# Fitting a nanobody to L-rhamnose mutarotase

A tryptophan on a helix is the landmark of this site on L-rhamnose mutarotase from a Phycisphaerae bacterium. On one side lies a neighbouring helix bearing glutamates, glutamines and an alanine, and on the other a loop with acidic residues. The binder is a 126-residue nanobody. Nothing here is measured: structures and outcomes alike are computed predictions.

Target sequence: MTSNAAKPVYGTTNPTPGQVEASGVKRMGSVFALDPEHEQLYRDLHANAWPGIVEQLHKSNIRNFSIFITELAGRKYVVSYYEYIGSDFEADQQAMAEDPETHRWWQALGPCEMPGIDCGEMDPVFLME

Starting nanobody: EVQLQASGGGLVQAGGSLRLSCAASGRLTSNSVVAWFRQAPGKEREFVTAIHWGKDSPSYTDSVKGRFTISRDNAKNTVYLEMNSLKPEDTAVYYCATSEYLLRRFWRYAAIWDYWGQGTQVTVSS

Modelled complex:
């Protein structure tokens, strides 16, 4: 990977952060490396997510949450997409962090993350509604 | 159950350095994560840095990157925070915390950490 970072480019199909704010919908993508010894656990948990988790996601203004697993260069990754429709993302995230069932859910998922490999938020580059 | 004791705080001039220690009594496992949070007067606790006990995989909040280094000593059951190039804005009570099985993207939320130590005061004078 080169050390030179590209700069964001905004245009008619990649709105500025201010335009995203004004639209009322923020679109989030993220990726993390999946521990292959716990892939089955990850799949089992997400096939039948606990009703309280789905409820808390809705309360925290999250919609259209989709999760994918892929393999790149011999390593498994989880790729997530969701939309945030609230007005205070950090407050809504804090509310999730304070929810006891969400806490148990996140702890149940902890074994699934491959330690020592960076995970990150994805940069938006194209939007077509 | 784990008990944590933070120590090493003190008064230092801006630009100076301090090293904090977080000694654990009780068992840390390869699934444990140990964090440093800080709290300035009138503010919420804020995430500073954390490290996996079993894997050397630290993460830092942006305001301390390049200045602070977290490390561990398994033989002493201790985590260290080496703070360099200190600024008055770093003045706070520093707390260490630990939990098991925490996803890295959620480490910044104080509510998910199970065990907390007593704080140690760091004061940076201008």
């Amino acid at each position: 990977m080169t050390s030179n970072a590209a700069k964001p480019v905004y245009g008619t199909t990649n709105p500025t952060p201010g335009q995203v704010e004004a639209s009322g919908v923020k679109r989030m993508g993220s990726v993390f490396a999946l521990d292959p010894e716990h892939e089955q656990l990850y799949r089992d948990l997400h096939a039948n997510a606990w009703p309280g988790i789905v409820e808390q996601l809705h309360k925290s203004n999250i919609r259209n949450f989709s999760i994918f697993i892929t393999e790149l260069a011999g390593r498994k990754y989880v790729v997530s997409y969701y939309e945030y429709i609230g007005s205070d993302f950090e407050a809504d995230q804090q509310a999730m962090a304070e929810d006891p069932e969400t806490h148990r859910w996140w702890q149940a998922l902890g074994p699934c993350e491959m330690p020592g490999i960076d995970c990150g938020e994805m940069d938006p580059v194209f939007l077509m509604e | 159950e784990v008990q944590l004791q933070a120590s090493g705080g003190g008064l230092v001039q801006a630009g100076g350095s301090l090293r904090l220690s977080c000694a654990a009594s009780g068992r840390l496992t390869s699934n444990s994560v140990v964090a440093w949070f800080r709290q300035a007067p009138g503010k919420e606790r804020e995430f500073v840095t954390a490290i996996h006990w079993g894997k050397d995989s630290p993460s830092y909040t942006d305001s301390v990157k390049g200045r602070f280094t977290i490390s561990r000593d398994n033989a002493k059951n201790t985590v260290y925070l080496e703070m360099n190039s200190l600024k008055p804005e770093d003045t706070a009570v520093y707390y260490c915390a630990t939990s098991e099985y925490l996803l890295r993207r959620f480490w910044r939320y104080a509510a998910i950490w199970d065990y907390w130590g007593q704080g140690t005061q760091v004061t940076v004078s201008s």

Numbering runs sequentially along each chain, not by an antibody scheme. Target residues are labelled as such, and all others belong to the binder.

At the start, the third binding loop, CDR3, makes most of the contacts, reaching from target Glu90 across the landmark, target Trp106, to target Cys119. CDR2 meets the target's loop at Pro115 and Gly116. Each round mutates the template, meaning the best design so far.

## Round 1: Tyr101His, Arg108Ala, Tyr109Met, Asp114Lys

Together, Tyr101His, Arg108Ala, Tyr109Met and Asp114Lys are a large predicted setback. In the template, Tyr101 lies against target Gln107, Gly110 and Pro111, and Arg108 forms a salt bridge with target Glu90. Tyr109 and Asp114 hydrogen-bond to target Gln93 and Gln107, respectively. The variant cannot be placed reliably, so its contacts are unknown.

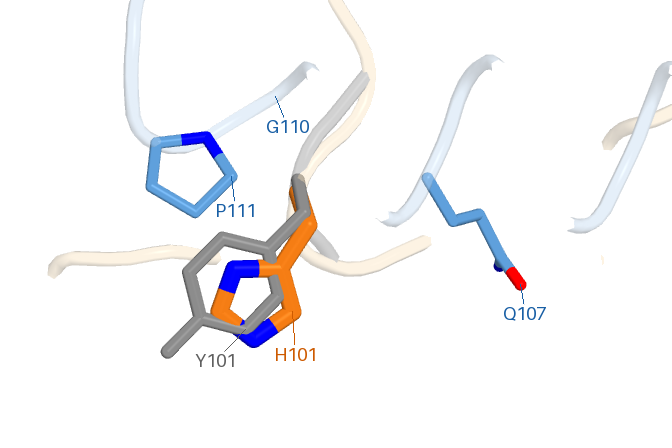
Tyr101His overlaid on the template's pose near target Gln107, Gly110 and Pro111, with the old side chain gray, the new one orange and target residues blue. The close-ups each come from a single predicted structure, whose polar contacts are dashed; the text follows the consensus of the predictions, so the two can differ.

## Round 2: His52Ser, Tyr109Leu

With His52Ser and Tyr109Leu, predicted affinity declines steeply from the template. His52 loses the ring that rests on target Pro115. Leucine at 109 stays hydrophobic but lacks the flat ring and hydroxyl that tyrosine presents to target Gln93 and Ala97. Either loss could matter, and no dependable pose emerges to separate them.

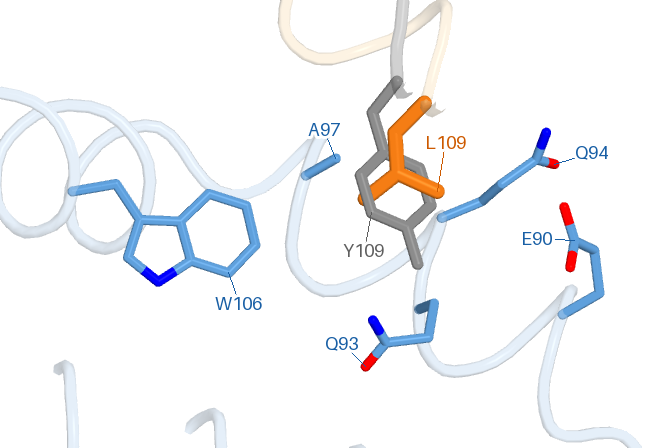
Tyr109Leu among target Glu90, Gln93, Gln94, Ala97 and Trp106.

## Round 3: Tyr101Leu, Leu103His

Within CDR3, Tyr101Leu and Leu103His decrease the binder's predicted affinity. Leu101 still meets target Gly110 and Pro111 but no longer target Gln107. Where Leu103 sits against target Leu109, Gly110 and Glu113, the more polar histidine only grazes target Phe32 and Glu113. Arg104 also loses its backbone hydrogen bond to target Glu113, suggesting that this stretch sits less snugly.

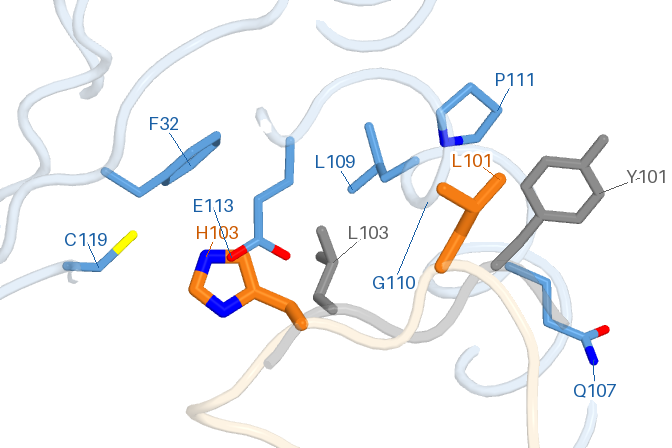
Tyr101Leu and Leu103His with target residues including Phe32, Gln107, Gly110, Pro111 and Glu113.

## Round 4: Ser57Gly, Phe106Tyr

Following Ser57Gly and Phe106Tyr, modelled affinity is roughly maintained. Gly57 gives up serine's hydrogen bond to the backbone of target Gly116, while Tyr106 leans on target Trp106 as phenylalanine does. Arg104 gains a salt bridge with target Asp118, which may offset the loss. The starting design remains the template.

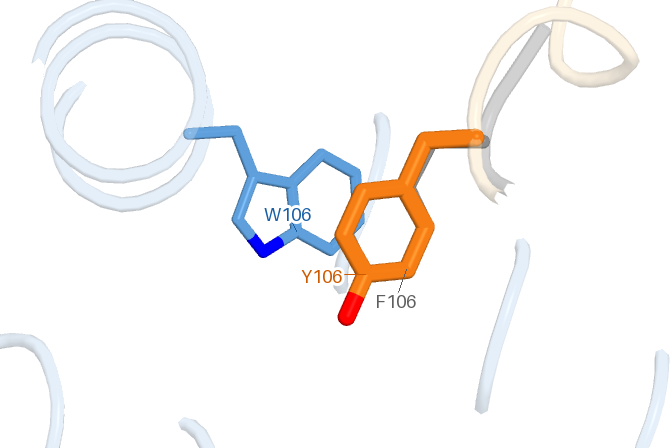
Phe106Tyr beside target Trp106.

## Round 5: Tyr101Asn, Phe106Asn, Tyr109Phe, Ile112Val

Predicted affinity is improved by Tyr101Asn, Phe106Asn, Tyr109Phe and Ile112Val, and all four enter the template. Phe109 loses the hydrogen bond to target Gln93 but spreads over target Gln93, Gln94 and Ala97, so the hydroxyl appears dispensable. Asn101 keeps contact with target Gln107 and Pro111. Asn106 and Val112 both touch target Trp106, although valine loses isoleucine's contacts with target Ala97 and His103.

Nearby, the Glu100 backbone gains a hydrogen bond to target Gln107, and Leu103 reaches target Trp106. Every new side chain is smaller, which may let CDR3 settle better, but none can be credited alone.

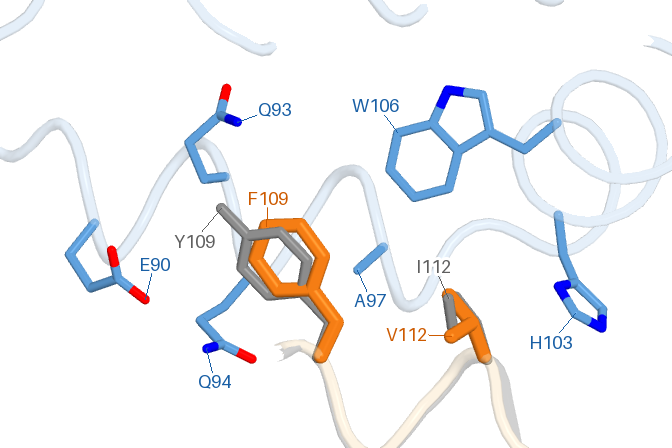
Tyr109Phe and Ile112Val with target Glu90, Gln93, Gln94, Ala97, His103 and Trp106.

## Round 6: Ser57Gly, Leu103Gly

Ser57Gly and Leu103Gly give a better predicted binder, and both are carried forward. Ser57 now only brushes the target's loop, so little is lost there. Leu103, however, contacts target Trp106, Leu109, Gly110 and Glu113, whereas glycine scarcely reaches the last two.

The gains appear elsewhere: Arg105 meets target Phe32, and Val112 lies against target His103 and bonds to it through its backbone. Glycine's small size and flexibility may help its neighbours seat themselves.

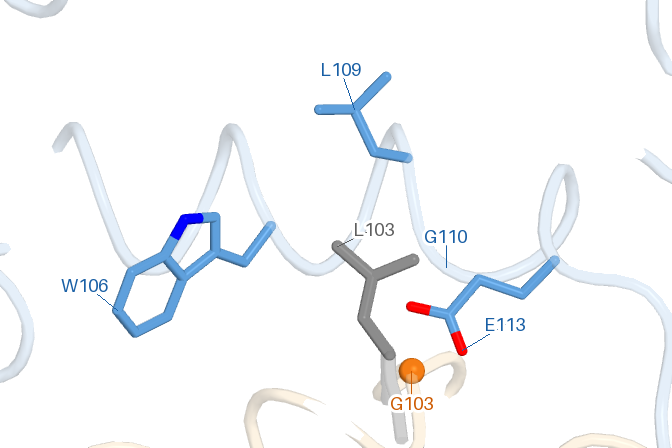
Leu103Gly facing target Trp106, Leu109, Gly110 and Glu113.

## Round 7: Pro58Thr, Leu102Val

Pro58Thr with Leu102Val amounts to a neutral change in the prediction. Position 58 has no lasting target contact either way, and the shorter Val102 loses leucine's faint touch on target Gln107 and Gly110. New hydrogen bonds form to target Glu113, Gly116 and Ile117, while Ser99 loses its bond to target Gln107. Extra bonds need not mean a better design, and neither mutation is kept.

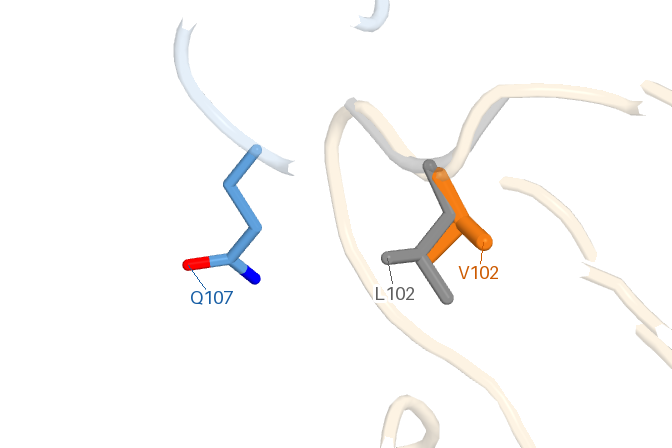
Leu102Val near target Gln107.

## Round 8: Asp56Glu, Ser99Thr, Asn106Lys, Arg108Ser

Asp56Glu, Ser99Thr, Asn106Lys and Arg108Ser bring a sharp decline from the template's computed affinity. Each alters a contact residue: Asp56 meets target Pro115, Ser99 bonds to target Gln107, Asn106 touches target Trp106, and Arg108 pairs with target Glu90. Serine cannot replace that charge pair, which is one plausible cause, but the variant's pose is too uncertain to interpret.

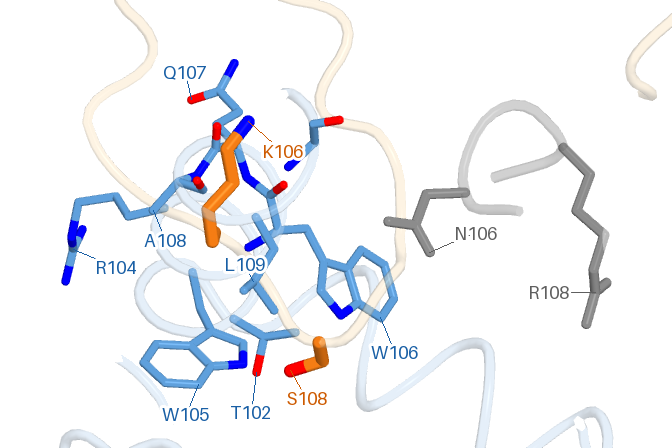
Asn106Lys and Arg108Ser overlaid on the template's pose, with target residues including Trp105, Trp106 and Gln107.

## Round 9: Arg104Asn, Phe109Gln

The Arg104Asn and Phe109Gln mutations greatly decrease predicted affinity. In the template, Arg104 bonds through its backbone to target Glu113 and pairs with target Asp118, while Phe109 covers target Gln93, Gln94, Ala97 and Trp106. Neutral amides probably replace neither the charge nor the broad nonpolar face, though there is no trustworthy pose to check.

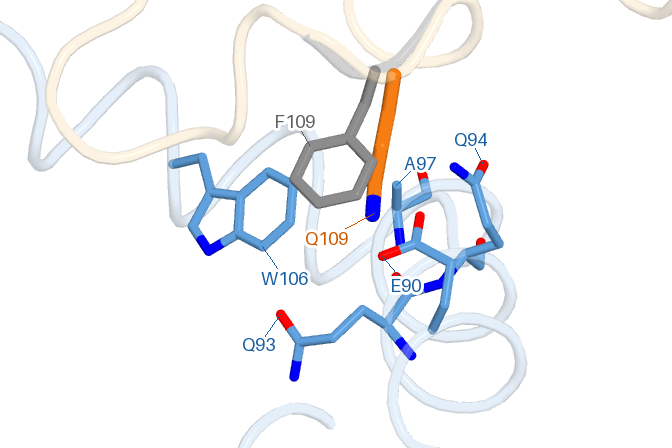
Phe109Gln overlaid on the template's pose among target Glu90, Gln93, Gln94, Ala97 and Trp106.

## Round 10: Val33Ile, Gly54Ser

After Val33Ile and Gly54Ser, expected affinity increases, and both join the template. Neither position 33 in CDR1 nor 54 in CDR2 makes a stable target contact, before or after. Yet Asn101 gains a backbone-to-backbone hydrogen bond with target Gly110, Leu102 settles on target Gln107, and Arg104 on target Glu113. Arg105 loses a salt bridge to target Glu113, and Asp114 its bond to target Gln107. The benefit is presumably indirect, perhaps through loop shape.

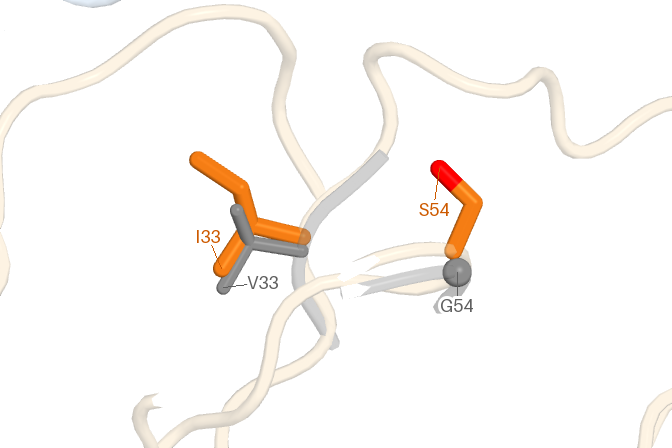
Val33Ile and Gly54Ser, with no target residue close enough to draw.

## Round 11: Asn101Pro, Arg108Lys

Predicted affinity is severely compromised by Asn101Pro and Arg108Lys. Pro101 touches target Gly110 and Pro111 but loses the backbone bond to the former, and Glu100 loses its own to target Gln107. Proline's rigid backbone, which has no amide hydrogen, may suit this segment poorly. Lys108 keeps the positive charge yet fails to hold target Glu90, suggesting that arginine's reach and forked tip matter.

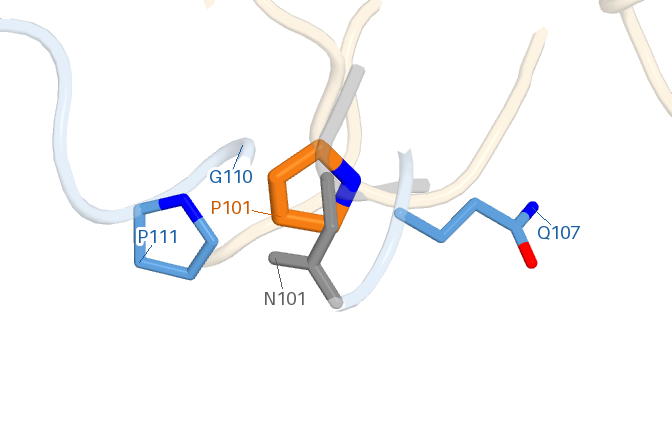
Asn101Pro beside target Gln107, Gly110 and Pro111.

## Round 12: Leu102Gly, Arg104Asn, Arg108Asn, Val112Gly

Leu102Gly, Arg104Asn, Arg108Asn and Val112Gly make a far worse predicted binder. The glycines remove side chains that rest on target Gln107, His103 and Trp106. The asparagines remove the charges paired with target Glu113 and Glu90, and the template's Arg104 also bonds to the backbone of target Met114 and Ile117. The variant has no convincing placement, perhaps because so much support goes at once.

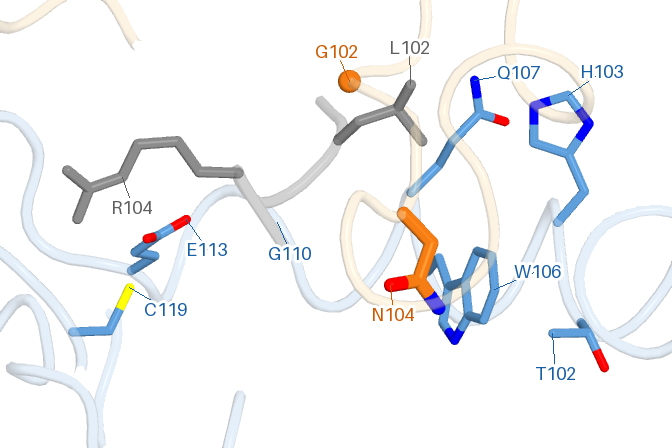
Arg104Asn and Leu102Gly overlaid on the template's pose, with target residues including Trp106, Gln107, Glu113 and Cys119.

## Round 13: Asn101Ser, Leu102Val

Asn101Ser with Leu102Val is a predicted setback. Asn101 lies against target Gln107 and Pro111 and bonds to target Gly110, whereas serine only skims that helix. Val102 contacts target Trp106 and Gln107, but Val112 loses its packing against target His103. Since Leu102Val is part of a neutral pair in round 7, serine is the likelier cause, though the template differs.

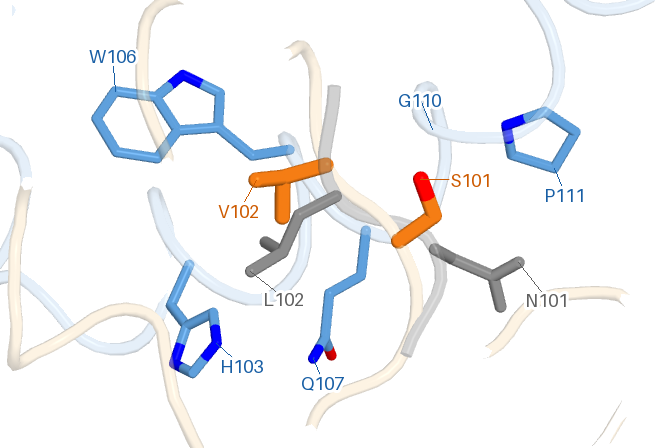
Asn101Ser and Leu102Val with target His103, Trp106, Gln107, Gly110 and Pro111.

## Round 14: Asn101Gly, Asn106Tyr

With Asn101Gly and Asn106Tyr, computed affinity falls below the template's. Gly101 keeps the backbone bond to target Gly110 but has no side chain to offer target Gln107 and Pro111. Tyr106 touches target Trp106 as asparagine does, while Arg104 loses packing against target Glu113. The backbone bond alone may therefore be insufficient at position 101.

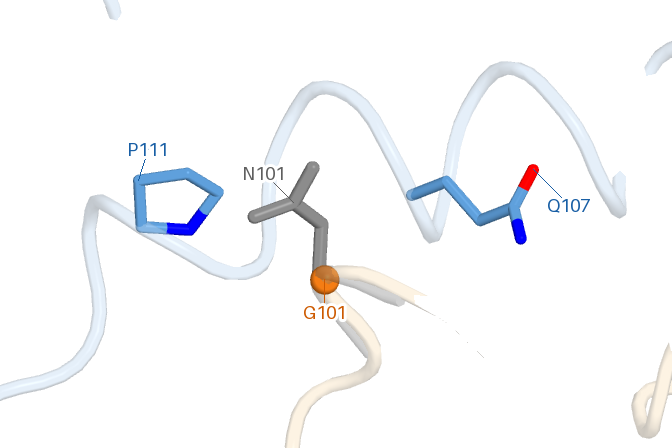
Asn101Gly near target Gln107 and Pro111.

## Round 15: Ser99Arg, Glu100Arg

At the start of CDR3, Ser99Arg and Glu100Arg decrease modelled affinity. Arg99 still hydrogen-bonds to target Gln107, but position 100 trades its backbone bond to that residue for packing. Asn101 loses its hold on target Gln107 and Pro111, and its bond to target Gly110 is no longer backbone to backbone. Adjacent long, positive side chains may unsettle this segment.

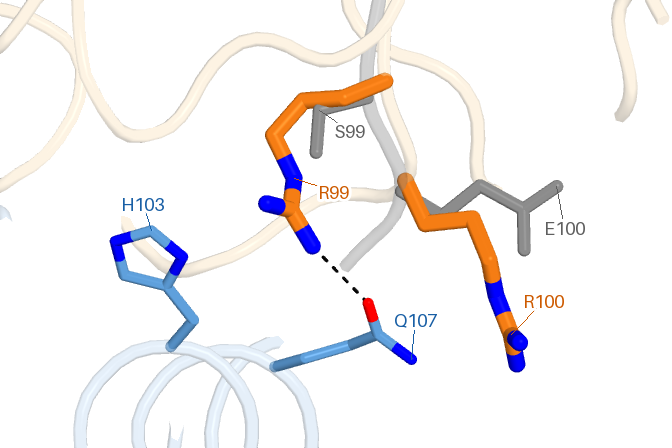
Ser99Arg and Glu100Arg beside target His103 and Gln107.

## Round 16: Ser99Arg, Asn106Leu, Phe109Glu, Val112Leu

Following Ser99Arg, Asn106Leu, Phe109Glu and Val112Leu, predicted affinity drops far below the template's. The binder shifts, and positions 99 to 101 lose contacts with target Gln107. Leu106 and Leu112 still meet target Trp106, but Leu112 leaves target His103 for target Gln93. Glu109 hardly reaches target Phe89 and Gln93. A carboxylate is plausibly a poor substitute for a ring, especially near target Glu90.

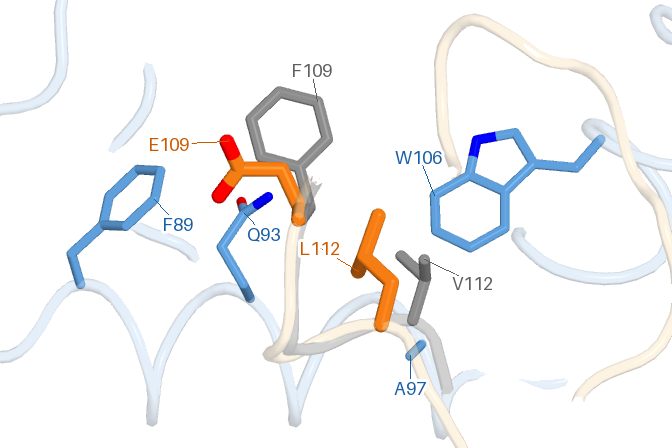
Phe109Glu and Val112Leu with target Phe89, Gln93, Ala97 and Trp106, the template being overlaid on the new pose.

## Round 17: Gly103Phe, Phe109Ile

Expected affinity is badly compromised by Gly103Phe and Phe109Ile. Phe103 adds packing that glycine lacks, against target Phe32, Leu109, Gly110 and Glu113. However, Ser99 and Leu102 let go of target Gln107, and Asn101 loses its backbone bond to target Gly110, so the bulk may displace its neighbours. Ile109 retains only target Trp106, abandoning the neighbouring helix.

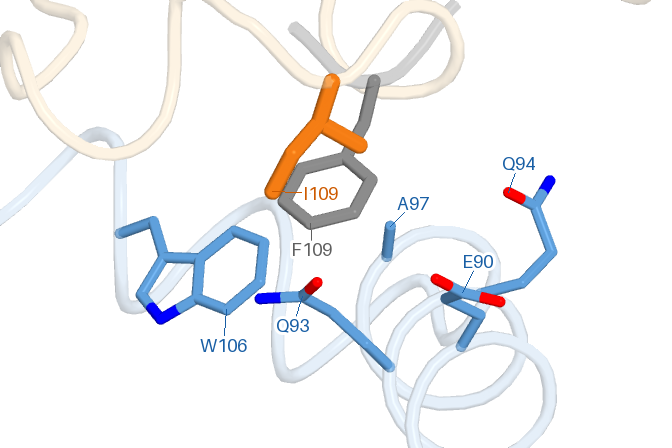
Phe109Ile among target Glu90, Gln93, Gln94, Ala97 and Trp106.

## The final design

The best design is the template from round 10, predicted to bind far better than the start and with a confidently modelled interface. It carries Val33Ile, Gly54Ser, Ser57Gly, Tyr101Asn, Leu103Gly, Phe106Asn, Tyr109Phe and Ile112Val.

Final sequence: EVQLQASGGGLVQAGGSLRLSCAASGRLTSNSIVAWFRQAPGKEREFVTAIHWSKDGPSYTDSVKGRFTISRDNAKNTVYLEMNSLKPEDTAVYYCATSENLGRRNWRFAAVWDYWGQGTQVTVSS

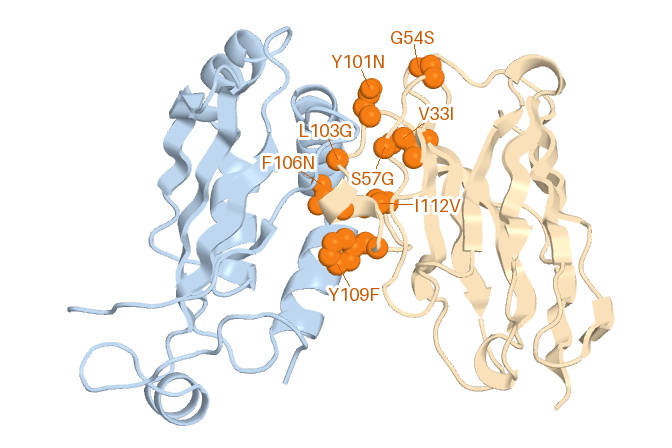
The final complex, with the target pale blue, the binder pale orange and side chains that differ from the start as orange spheres.

## What this target wants

Because mutations always come in groups here, each preference is an inference. The predictions most consistently favor an aromatic ring at binder position 109, lying across target Gln93, Gln94, Ala97 and Trp106, and arginine at 108 to pair with target Glu90. Every variant lacking either fares far worse. They also favor arginine at 104, facing the target's acidic loop.

Along the target's Gln107 to Pro111, the favored arrangement is serine at binder position 99, a backbone hydrogen bond from 100, asparagine at 101 and glycine at 103. Valine at 112 fits against target His103 and Trp106. Position 106 reaches the tryptophan with varied side chains and need not be aromatic, while Lys55 rests on target Pro115.

The predictions argue against aliphatic or nonaromatic polar residues at 109, even lysine at 108, proline or very small residues at 101, rings at 103, and paired arginines at 99 and 100. Overall, they favor a CDR3 that keeps its aromatic and charged anchors and is compact enough elsewhere for its backbone to bond to the target.